Designing an antibody Fv against the MTTase N-terminal domain of Ehrlichia chaffeensis tRNA-2-methylthio-N(6)-dimethylallyladenosine synthase

Target: QGLYIKSYGCQMNVYDSLIMENIIKPLGFTVVNEPSEANIVILNTCHIREKASEKLYSELGKMRKIQETKDLTIVVAGCVAQAEGEQIFARAPFVDIVVGPQSIHTLPELIIKARR

Starting VH and VL, each numbered sequentially: VH: QVQLVQSGAEVKKPGASVKVSCKASGYTFTSSQIHWVRQAPGQGLEWMGTIWVYEDYTNYAQKFQGRVSMTRDTSTSTVYMELSSLRYEDTAVYYCARYGSSGDYIIRAAYLVQLLYWGQGTLVTVSS VL: QSVLTQPASVSGSPGQSITISCTGTSSDVRYYDYVSWYQQHPGKAPKLMIYETKKLSSGVSSRFSGSKSGNTASLTISGLQAEDEADYYCFSPANRNTYVFGGGTKLTVL

Here is the predicted structure of the unmutated complex.
Amino acid sequence: QGLYIKSYGCQMNVYDSLIMENIIKPLGFTVVNEPSEANIVILNTCHIREKASEKLYSELGKMRKIQETKDLTIVVAGCVAQAEGEQIFARAPFVDIVVGPQSIHTLPELIIKARR
Amino acid sequence: QVQLVQSGAEVKKPGASVKVSCKASGYTFTSSQIHWVRQAPGQGLEWMGTIWVYEDYTNYAQKFQGRVSMTRDTSTSTVYMELSSLRYEDTAVYYCARYGSSGDYIIRAAYLVQLLYWGQGTLVTVSS
Amino acid sequence: QSVLTQPASVSGSPGQSITISCTGTSSDVRYYDYVSWYQQHPGKAPKLMIYETKKLSSGVSSRFSGSKSGNTASLTISGLQAEDEADYYCFSPANRNTYVFGGGTKLTVL
Repeated sequence: QGLYIKSYGCQMNVYDSLIMENIIKPLGFTVVNEPSEANIVILNTCHIREKASEKLYSELGKMRKIQETKDLTIVVAGCVAQAEGEQIFARAPFVDIVVGPQSIHTLPELIIKARR
Repeated sequence: QVQLVQSGAEVKKPGASVKVSCKASGYTFTSSQIHWVRQAPGQGLEWMGTIWVYEDYTNYAQKFQGRVSMTRDTSTSTVYMELSSLRYEDTAVYYCARYGSSGDYIIRAAYLVQLLYWGQGTLVTVSS
Repeated sequence: QSVLTQPASVSGSPGQSITISCTGTSSDVRYYDYVSWYQQHPGKAPKLMIYETKKLSSGVSSRFSGSKSGNTASLTISGLQAEDEADYYCFSPANRNTYVFGGGTKLTVL
């Protein structure tokens, strides 16, 4: 099963992305380079500017289209998740998990709970 | 503090409609969804539907499909539930409810069943 | 479609433990990982006691606990007190975008 992680925004997101990759791979996932090949998509971002926020929702719209045709779990992680977690679900009700930086290490458990 | 304040009690005749309001405060109104739940006298709780405020998207229990309408007015931070073609068995207390999260994560599956915040309830009596 | 079945009533004496069951009909037992439990005293709005099947809501006594086995969620109240006399409801997803309450259980403290 495929894992796709896209990171953008601040430099701290690079380290969080590596952590997430290492803790999720043992669940039997292989990193893929295209979201169309993934069963888990993680958008790892930072809500620093309005343009960064707009980019997140644009990417979520693309993931929604993929989710309509295949089994896809959508995760939003990082600073945006911490500051605006409820707003993310309000604008993107198809998102399965929103996780802040303090809960990154719980992602394997959250993924198991969220998947059908 | 999150607060949900509902409109006052109503008395209606069979065949009429009722529109109950739920004014939200203490949070960004568009950042959450509102459930409507009713309880007939001496009876249990019954989920009626949910409105996603940001998208103005609704999902209703099959029992109420065609008779219920949930709307919102973002300028007044208020959601509405309208029930039409009222029957005697629609006599109930009507509640609005909002989820409450804890911690810095949210799982969609758990999100909408964790109803921490409730309005005070609105009694609707259907009588001739 | 999911139905949640609860006993109509249960009773116990002060200091005893009681368990209220909530049994669903869905073959996908993962829906029951998200059961929430509500306490309702007469004339009041429901109060969230347990969420995610076993997590205590803020300010709720640790005498309340929740568990799940297969398609049955359970609420256990230990050290029964008079104020625990109330109606109790389970609440669960029924499918992707719909939800269902159990029929409710009246707890009597004798």

Nothing here was measured; every structure and every effect on binding is a computed prediction.

Trial 1. VH Tyr54 lies against target Ala90 and Arg91, hydrogen bonding to the arginine. What happens to binding if we go with VH Y54V?

Result: It is predicted to improve, and the replacement is kept. Valine touches only Arg91, but VH Ser102 gains hydrogen bonds to target Glu86. The smaller side chain may let the neighbouring CDR-H3 loop settle closer.

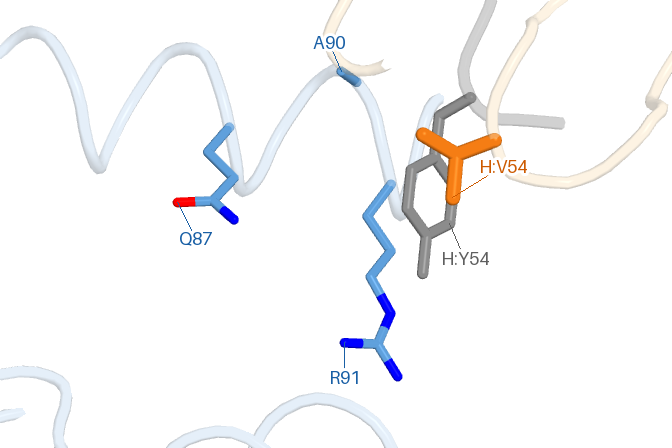
VH Y54V beside target Gln87, Ala90 and Arg91, with the old side chain gray, the new one orange and the target blue. Only one of the repeated predictions is pictured each time, with dashes for its possible hydrogen bonds; some don't hold up in repeat predictions, and the text doesn't count them.

Trial 2. In CDR-H3, VH Asp104 hydrogen bonds to target Gly100 and Ser103, VH Tyr105 rests on target Val99 and Leu110, and VH Leu112 meets target Phe89. How would you describe the impact of VH D104L, Y105G and L112P together?

Result: Strongly negative, most likely. No reliable bound arrangement emerges. A polar anchor and hydrophobic side chains disappear at once, so the blame cannot be divided.

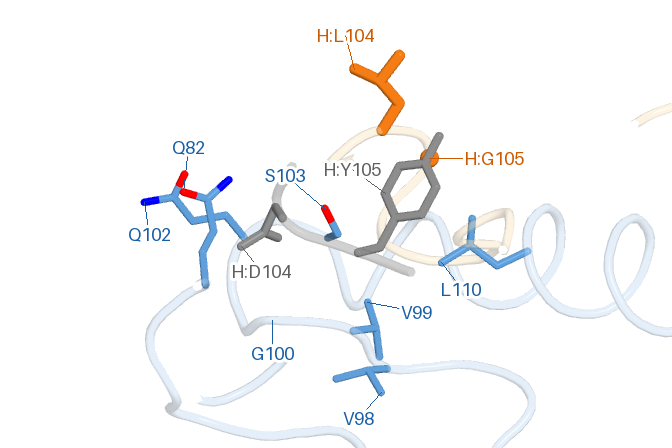
VH D104L and Y105G, overlaid on the earlier pose, near target Val99, Gly100, Ser103 and Leu110.

Trial 3. VH Ser102 hydrogen bonds to target Gln82 and Glu86. VH Ile106 touches target Glu86 and Phe89 and pairs backbones with Val98, while VL Tyr32 touches target Arg116. Is VH S102N and I106F with VL Y32L an upgrade?

Result: No, a large predicted downgrade. Phenylalanine keeps the backbone pairing and touches more of the target, but VH Asn102 and VL Leu32 make no lasting contact. Losing the serine's bonds is one plausible cause.

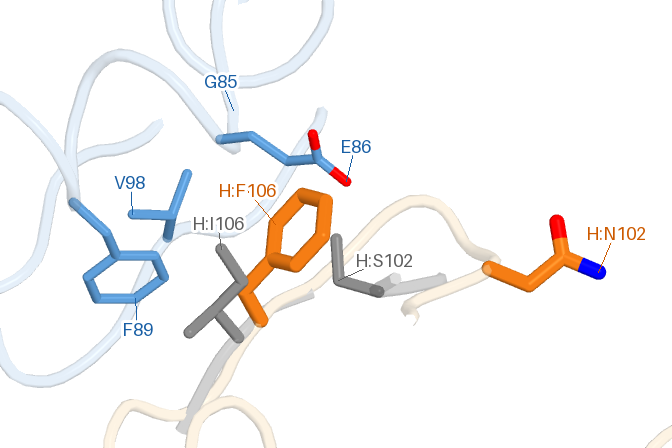
VH I106F and S102N with target Gly85, Glu86, Phe89 and Val98.

Trial 4. VH Gly103 only grazes target Gln82. Does VH G103L help or harm binding?

Result: It harms predicted binding badly. Leucine finds no stable partner, and the adjacent VH Ser102 lets go of target Glu86. A side chain this large probably distorts this part of the loop.

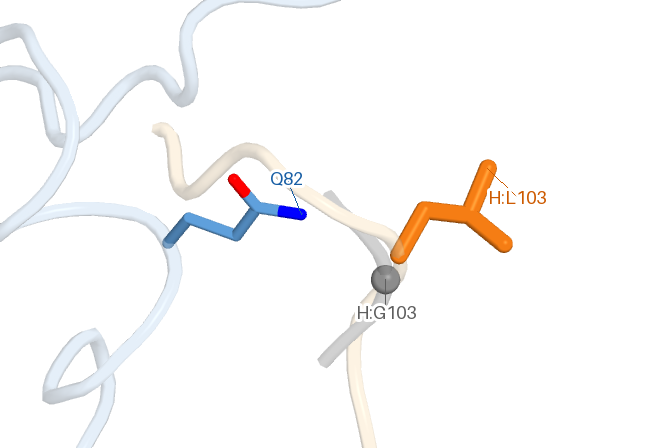
VH G103L near target Gln82.

Trial 5. VH Arg108 lies along target Phe89, Val95 and Asp96, and hydrogen bonds to the backbones of Pro93 and Asp96. How does VH R108K fare against the best design so far?

Result: It fares far worse in the prediction, with no trustworthy pose. Lysine preserves the charge, which suggests that arginine's reach and flat guanidinium group matter.

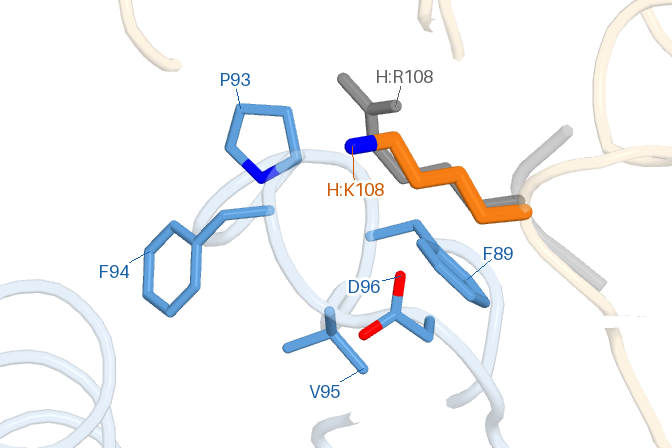
VH R108K with target Phe89, Pro93, Val95 and Asp96.

Trial 6. VH Tyr111 sits against target Phe89. What happens to binding with VH Y111L?

Result: Predicted binding is roughly unchanged, and tyrosine stays. Leucine also meets Phe89, so this contact apparently needs no aromatic ring.

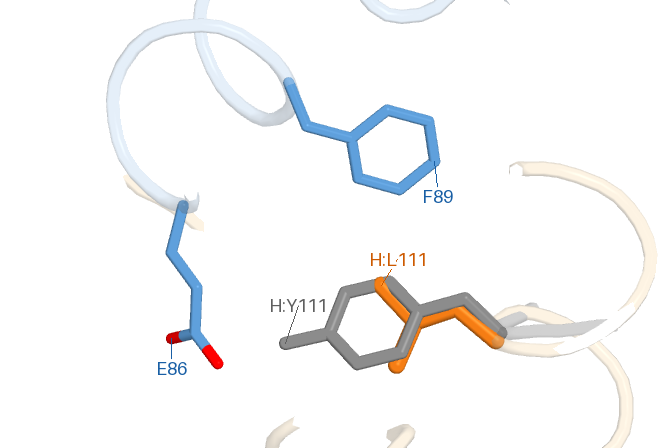
VH Y111L beside target Glu86 and Phe89.

Trial 7. VH Gly103 brushes target Gln82, VH Tyr111 touches target Phe89, and VL Tyr34 hydrogen bonds to the backbone of target Lys113. What is the impact of VH G103T and Y111A with VL Y34F?

Result: Negligible, most likely, and none is adopted. Threonine still brushes Gln82, alanine reaches Phe89, and phenylalanine leans on Lys113. VH Ser102 loses target Glu86, but new packing of VH Gln33 and Tyr99 on Phe89 may compensate.

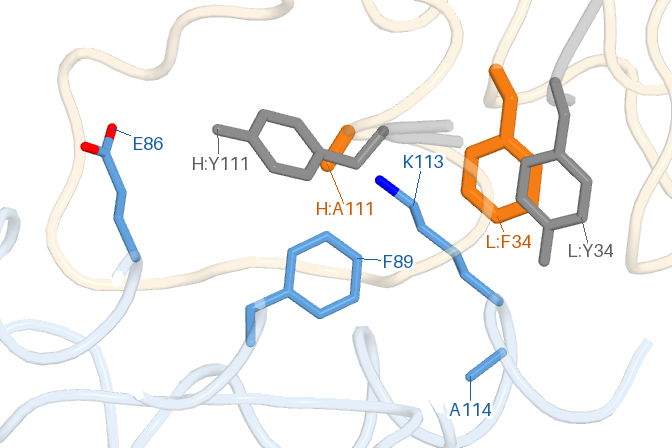
VL Y34F and VH Y111A with target Glu86, Phe89, Lys113 and Ala114.

Trial 8. VL Tyr31, in CDR-L1, has no consistent contact with the target. Is VL Y31N an upgrade?

Result: Yes, a predicted upgrade, and it is carried forward. Asparagine makes no consistent contact either, although nearby VL Tyr34 now packs against target Lys113. The effect may be indirect, since this residue's own contacts do not explain it.

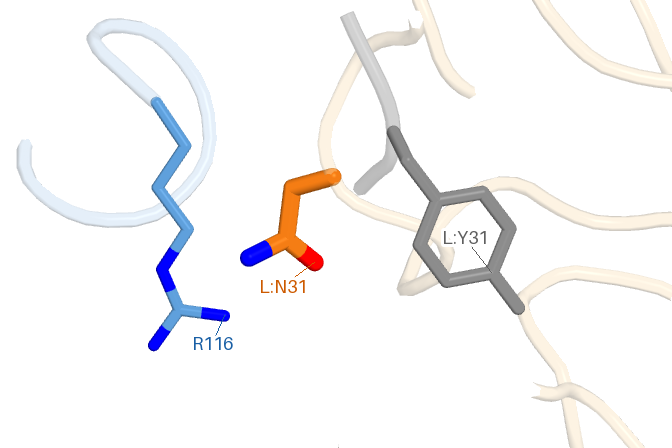
VL Y31N near target Arg116.

Trial 9. VH Ile106 nestles against target Glu86 and Phe89, its backbone bonded to Val98. Does VH I106W help or harm?

Result: It harms predicted binding severely. Tryptophan adds packing on target Gly85 and Val98, yet VH Ser102 loses its hydrogen bonds to target Gln82 and Glu86. The bulky ring probably pushes that part of the loop away.

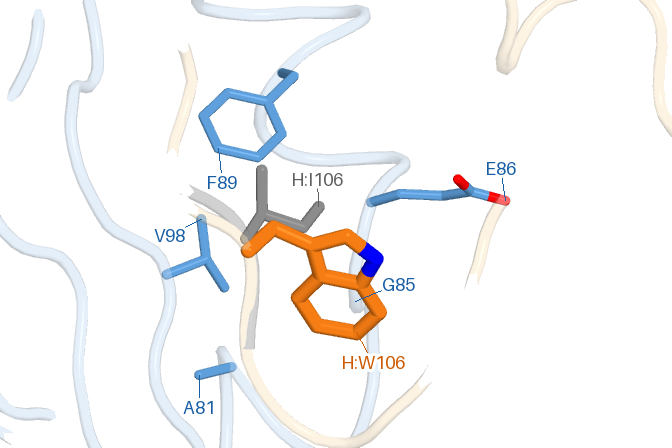
VH I106W among target Gly85, Glu86, Phe89 and Val98.

Trial 10. VH Tyr105 covers target Val99 and Leu110. How does VH Y105P compare with the best design so far?

Result: It fares much worse, with no dependable complex predicted. Proline removes the ring from this hydrophobic patch and restricts the backbone beside the pairing with target Val98; either could be responsible.

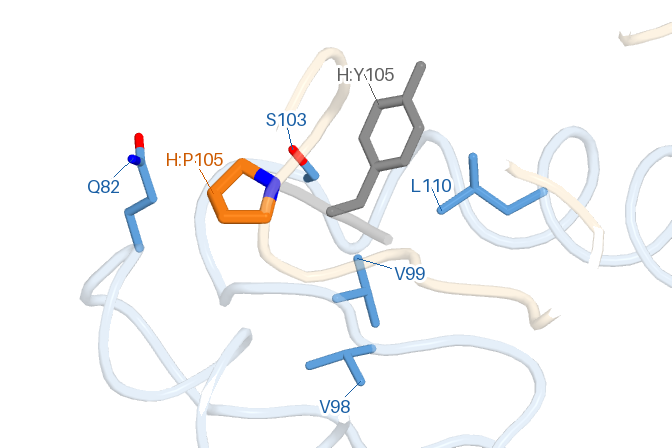
VH Y105P, overlaid on the earlier pose, near target Val98, Val99 and Leu110.

Trial 11. VH Gln33, Ile106 and Tyr111 all touch target Phe89, and the isoleucine also contacts target Glu86 and Val98. What happens if we go with VH Q33A, I106W and Y111L?

Result: Predicted binding gets much weaker. Alanine loses contact, leucine keeps Phe89, and tryptophan gains a hydrogen bond to Glu86, but VH Ser102 again loses its bonds. I106W was damaging alone, so it is the likeliest cause.

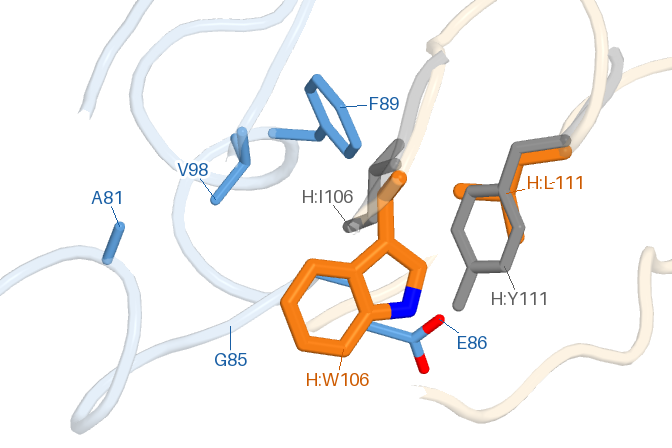
VH I106W and Y111L with target Gly85, Glu86, Phe89 and Val98.

Trial 12. VH Ser31 skims target Glu86, Gln87 and Ala90, and VH Arg98 has no stable target contact. VL Tyr34 packs on target Lys113 and bonds to the backbones of Lys113 and Ala114. How would you describe the impact of VH S31L and R98W with VL Y34N?

Result: Very negative, most likely. The binder is not placed with any confidence. Added bulk at the base of CDR-H3 or the missing VL ring could contribute, but neither is isolated.

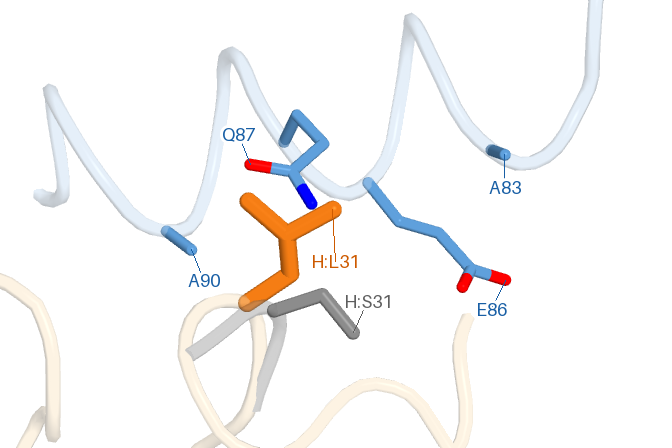
VH S31L, overlaid on the earlier pose, near target Glu86, Gln87 and Ala90.

Trial 13. VH Asp56, in CDR-H2, makes no lasting contact with the target. Is VH D56G an upgrade?

Result: No, more of a predicted sidegrade, so aspartate remains. Glycine makes no contact either, and neighbouring VH Glu55 slips off target Arg91 at little apparent cost.

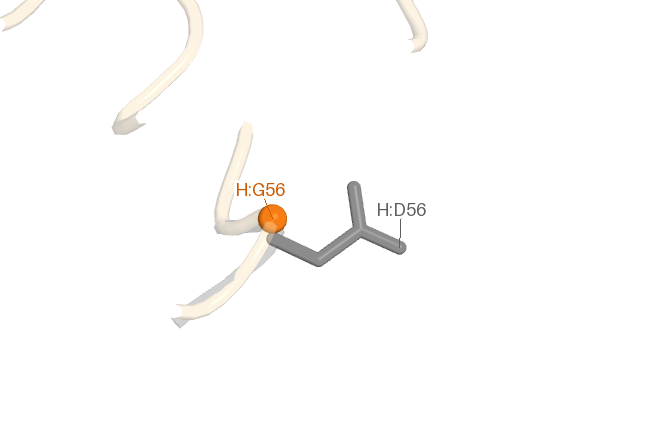
VH D56G, with no target residue close enough to draw.

Trial 14. VH Tyr57 lightly touches target Arg64 and Pro93, while VH Leu116 has no stable target contact. VL Tyr34 rests on target Lys113, bonding to its backbone and that of Ala114. Do VH Y57E and L116E with VL Y34F help or harm?

Result: They help, by prediction, and all are kept. VH Glu57 forms a salt bridge with Arg64, while VH Glu116 stays out of contact. Phenylalanine gives up the hydrogen bonds but still packs on Lys113, joined by VL Asp33. The new charge pair is an appealing explanation, though no replacement can be credited separately.

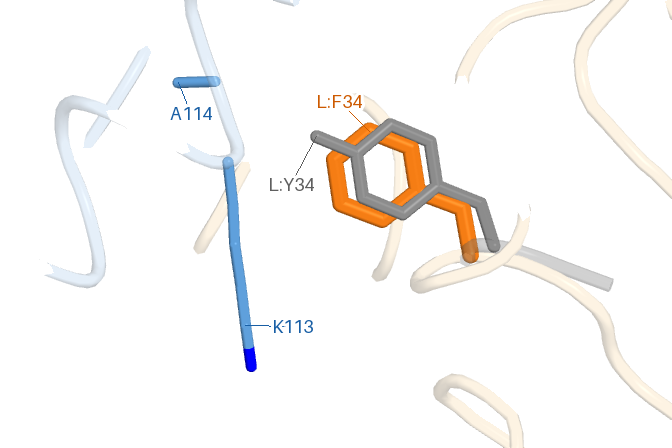
VL Y34F beside target Lys113 and Ala114.

Trial 15. VH Tyr105 lies on target Val99 and Leu110, and VL Tyr32 now has no regular contact. VL Asp33 touches target Lys113 and forms a salt bridge with Arg116. How does VH Y105P with VL Y32L and D33K fare?

Result: It is predicted to fare far worse, without a credible pose. Y105P did this by itself, and placing lysine beside positive target residues may add repulsion.

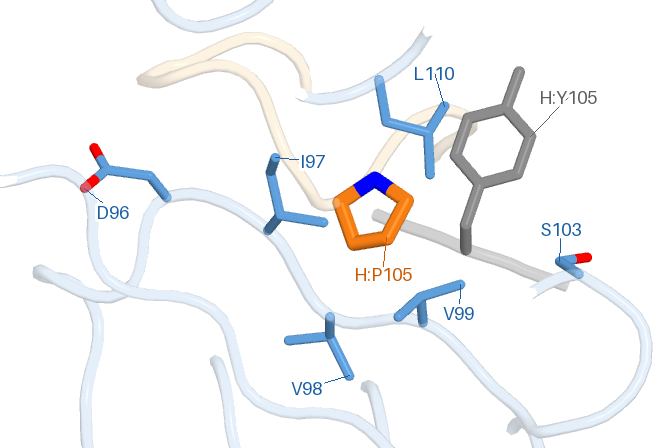
VH Y105P, overlaid on the earlier pose, near target Val98, Val99 and Leu110.

Trial 16. In the best design so far, VH Arg108 still contacts target Phe89, Pro93, Val95 and Asp96. What happens to binding with VH R108K here?

Result: It weakens sharply in the prediction. This time lysine is placed and keeps the bonds to the Pro93 and Asp96 backbones, but it loses Val95, and VH Ser102 loses its bonds to target Gln82 and Glu86. Arginine's shape may help seat the whole loop.

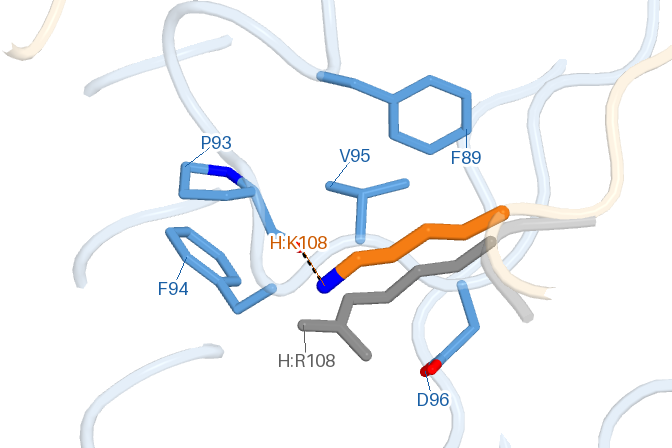
VH R108K with target Phe89, Pro93, Val95 and Asp96.

Trial 17. VH Ile106 now packs against target Glu86, Phe89 and Val98, still pairing backbones with the valine. What is the impact of VH I106W in this setting?

Result: Strongly negative, most likely. Tryptophan reaches target Gly85 and VH Tyr111 bonds to Glu86, but the VH Ser102 hydrogen bonds vanish again. The site seems too tight for a large ring.

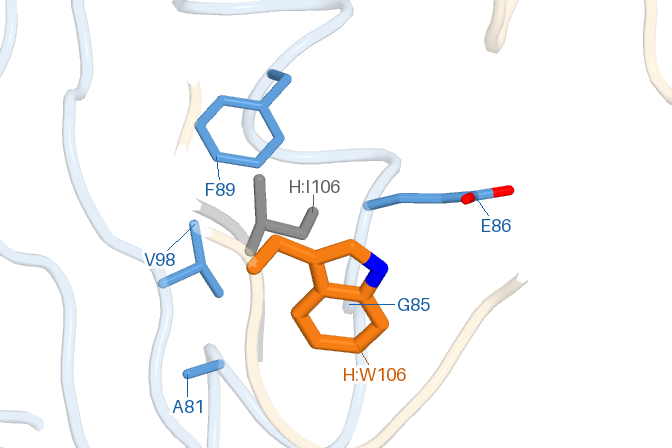
VH I106W among target Gly85, Glu86, Phe89 and Val98.

The overall best design comes from trial 14 and carries VH Y54V, Y57E and L116E with VL Y31N and Y34F. It is predicted to bind far better than the start, through a confidently modelled interface.

Final sequences: VH: QVQLVQSGAEVKKPGASVKVSCKASGYTFTSSQIHWVRQAPGQGLEWMGTIWVVEDETNYAQKFQGRVSMTRDTSTSTVYMELSSLRYEDTAVYYCARYGSSGDYIIRAAYLVQLEYWGQGTLVTVSS VL: QSVLTQPASVSGSPGQSITISCTGTSSDVRNYDFVSWYQQHPGKAPKLMIYETKKLSSGVSSRFSGSKSGNTASLTISGLQAEDEADYYCFSPANRNTYVFGGGTKLTVL

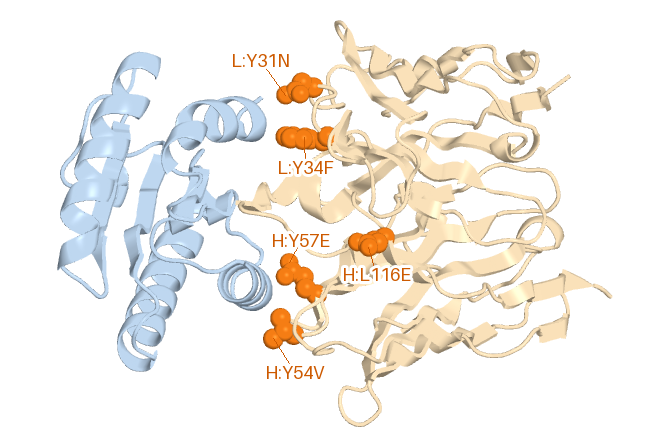
The final complex, with the target pale blue, the binder pale orange and side chains that differ from the start as orange spheres.

The predictions favor a binder anchored by CDR-H3, whose backbone pairs with target Asp96, Val98 and Gly100 through VH Arg108, Ile106 and Asp104. They favor arginine over lysine at VH 108, compact isoleucine at VH 106, and tyrosine at VH 105 over target Val99 and Leu110. VH Ile107, never varied, covers target Leu110, Lys113 and Ala114. Small, polar VH Ser102 bonds to target Gln82 and Glu86, and loses bonds in many of the weaker variants.

Around this core, the predictions favor valine over tyrosine at VH 54 and asparagine over tyrosine at VL 31, while VH 56 and 111 tolerate change. The best design also meets the target's positive residues with acidic ones: VH Glu57 with Arg64, VL Glu52 with Lys113, and VL Asp33 with Arg116. They argue against leucine at VH 103, proline at VH 105 and large rings at VH 106, even when a ring touches more of the target.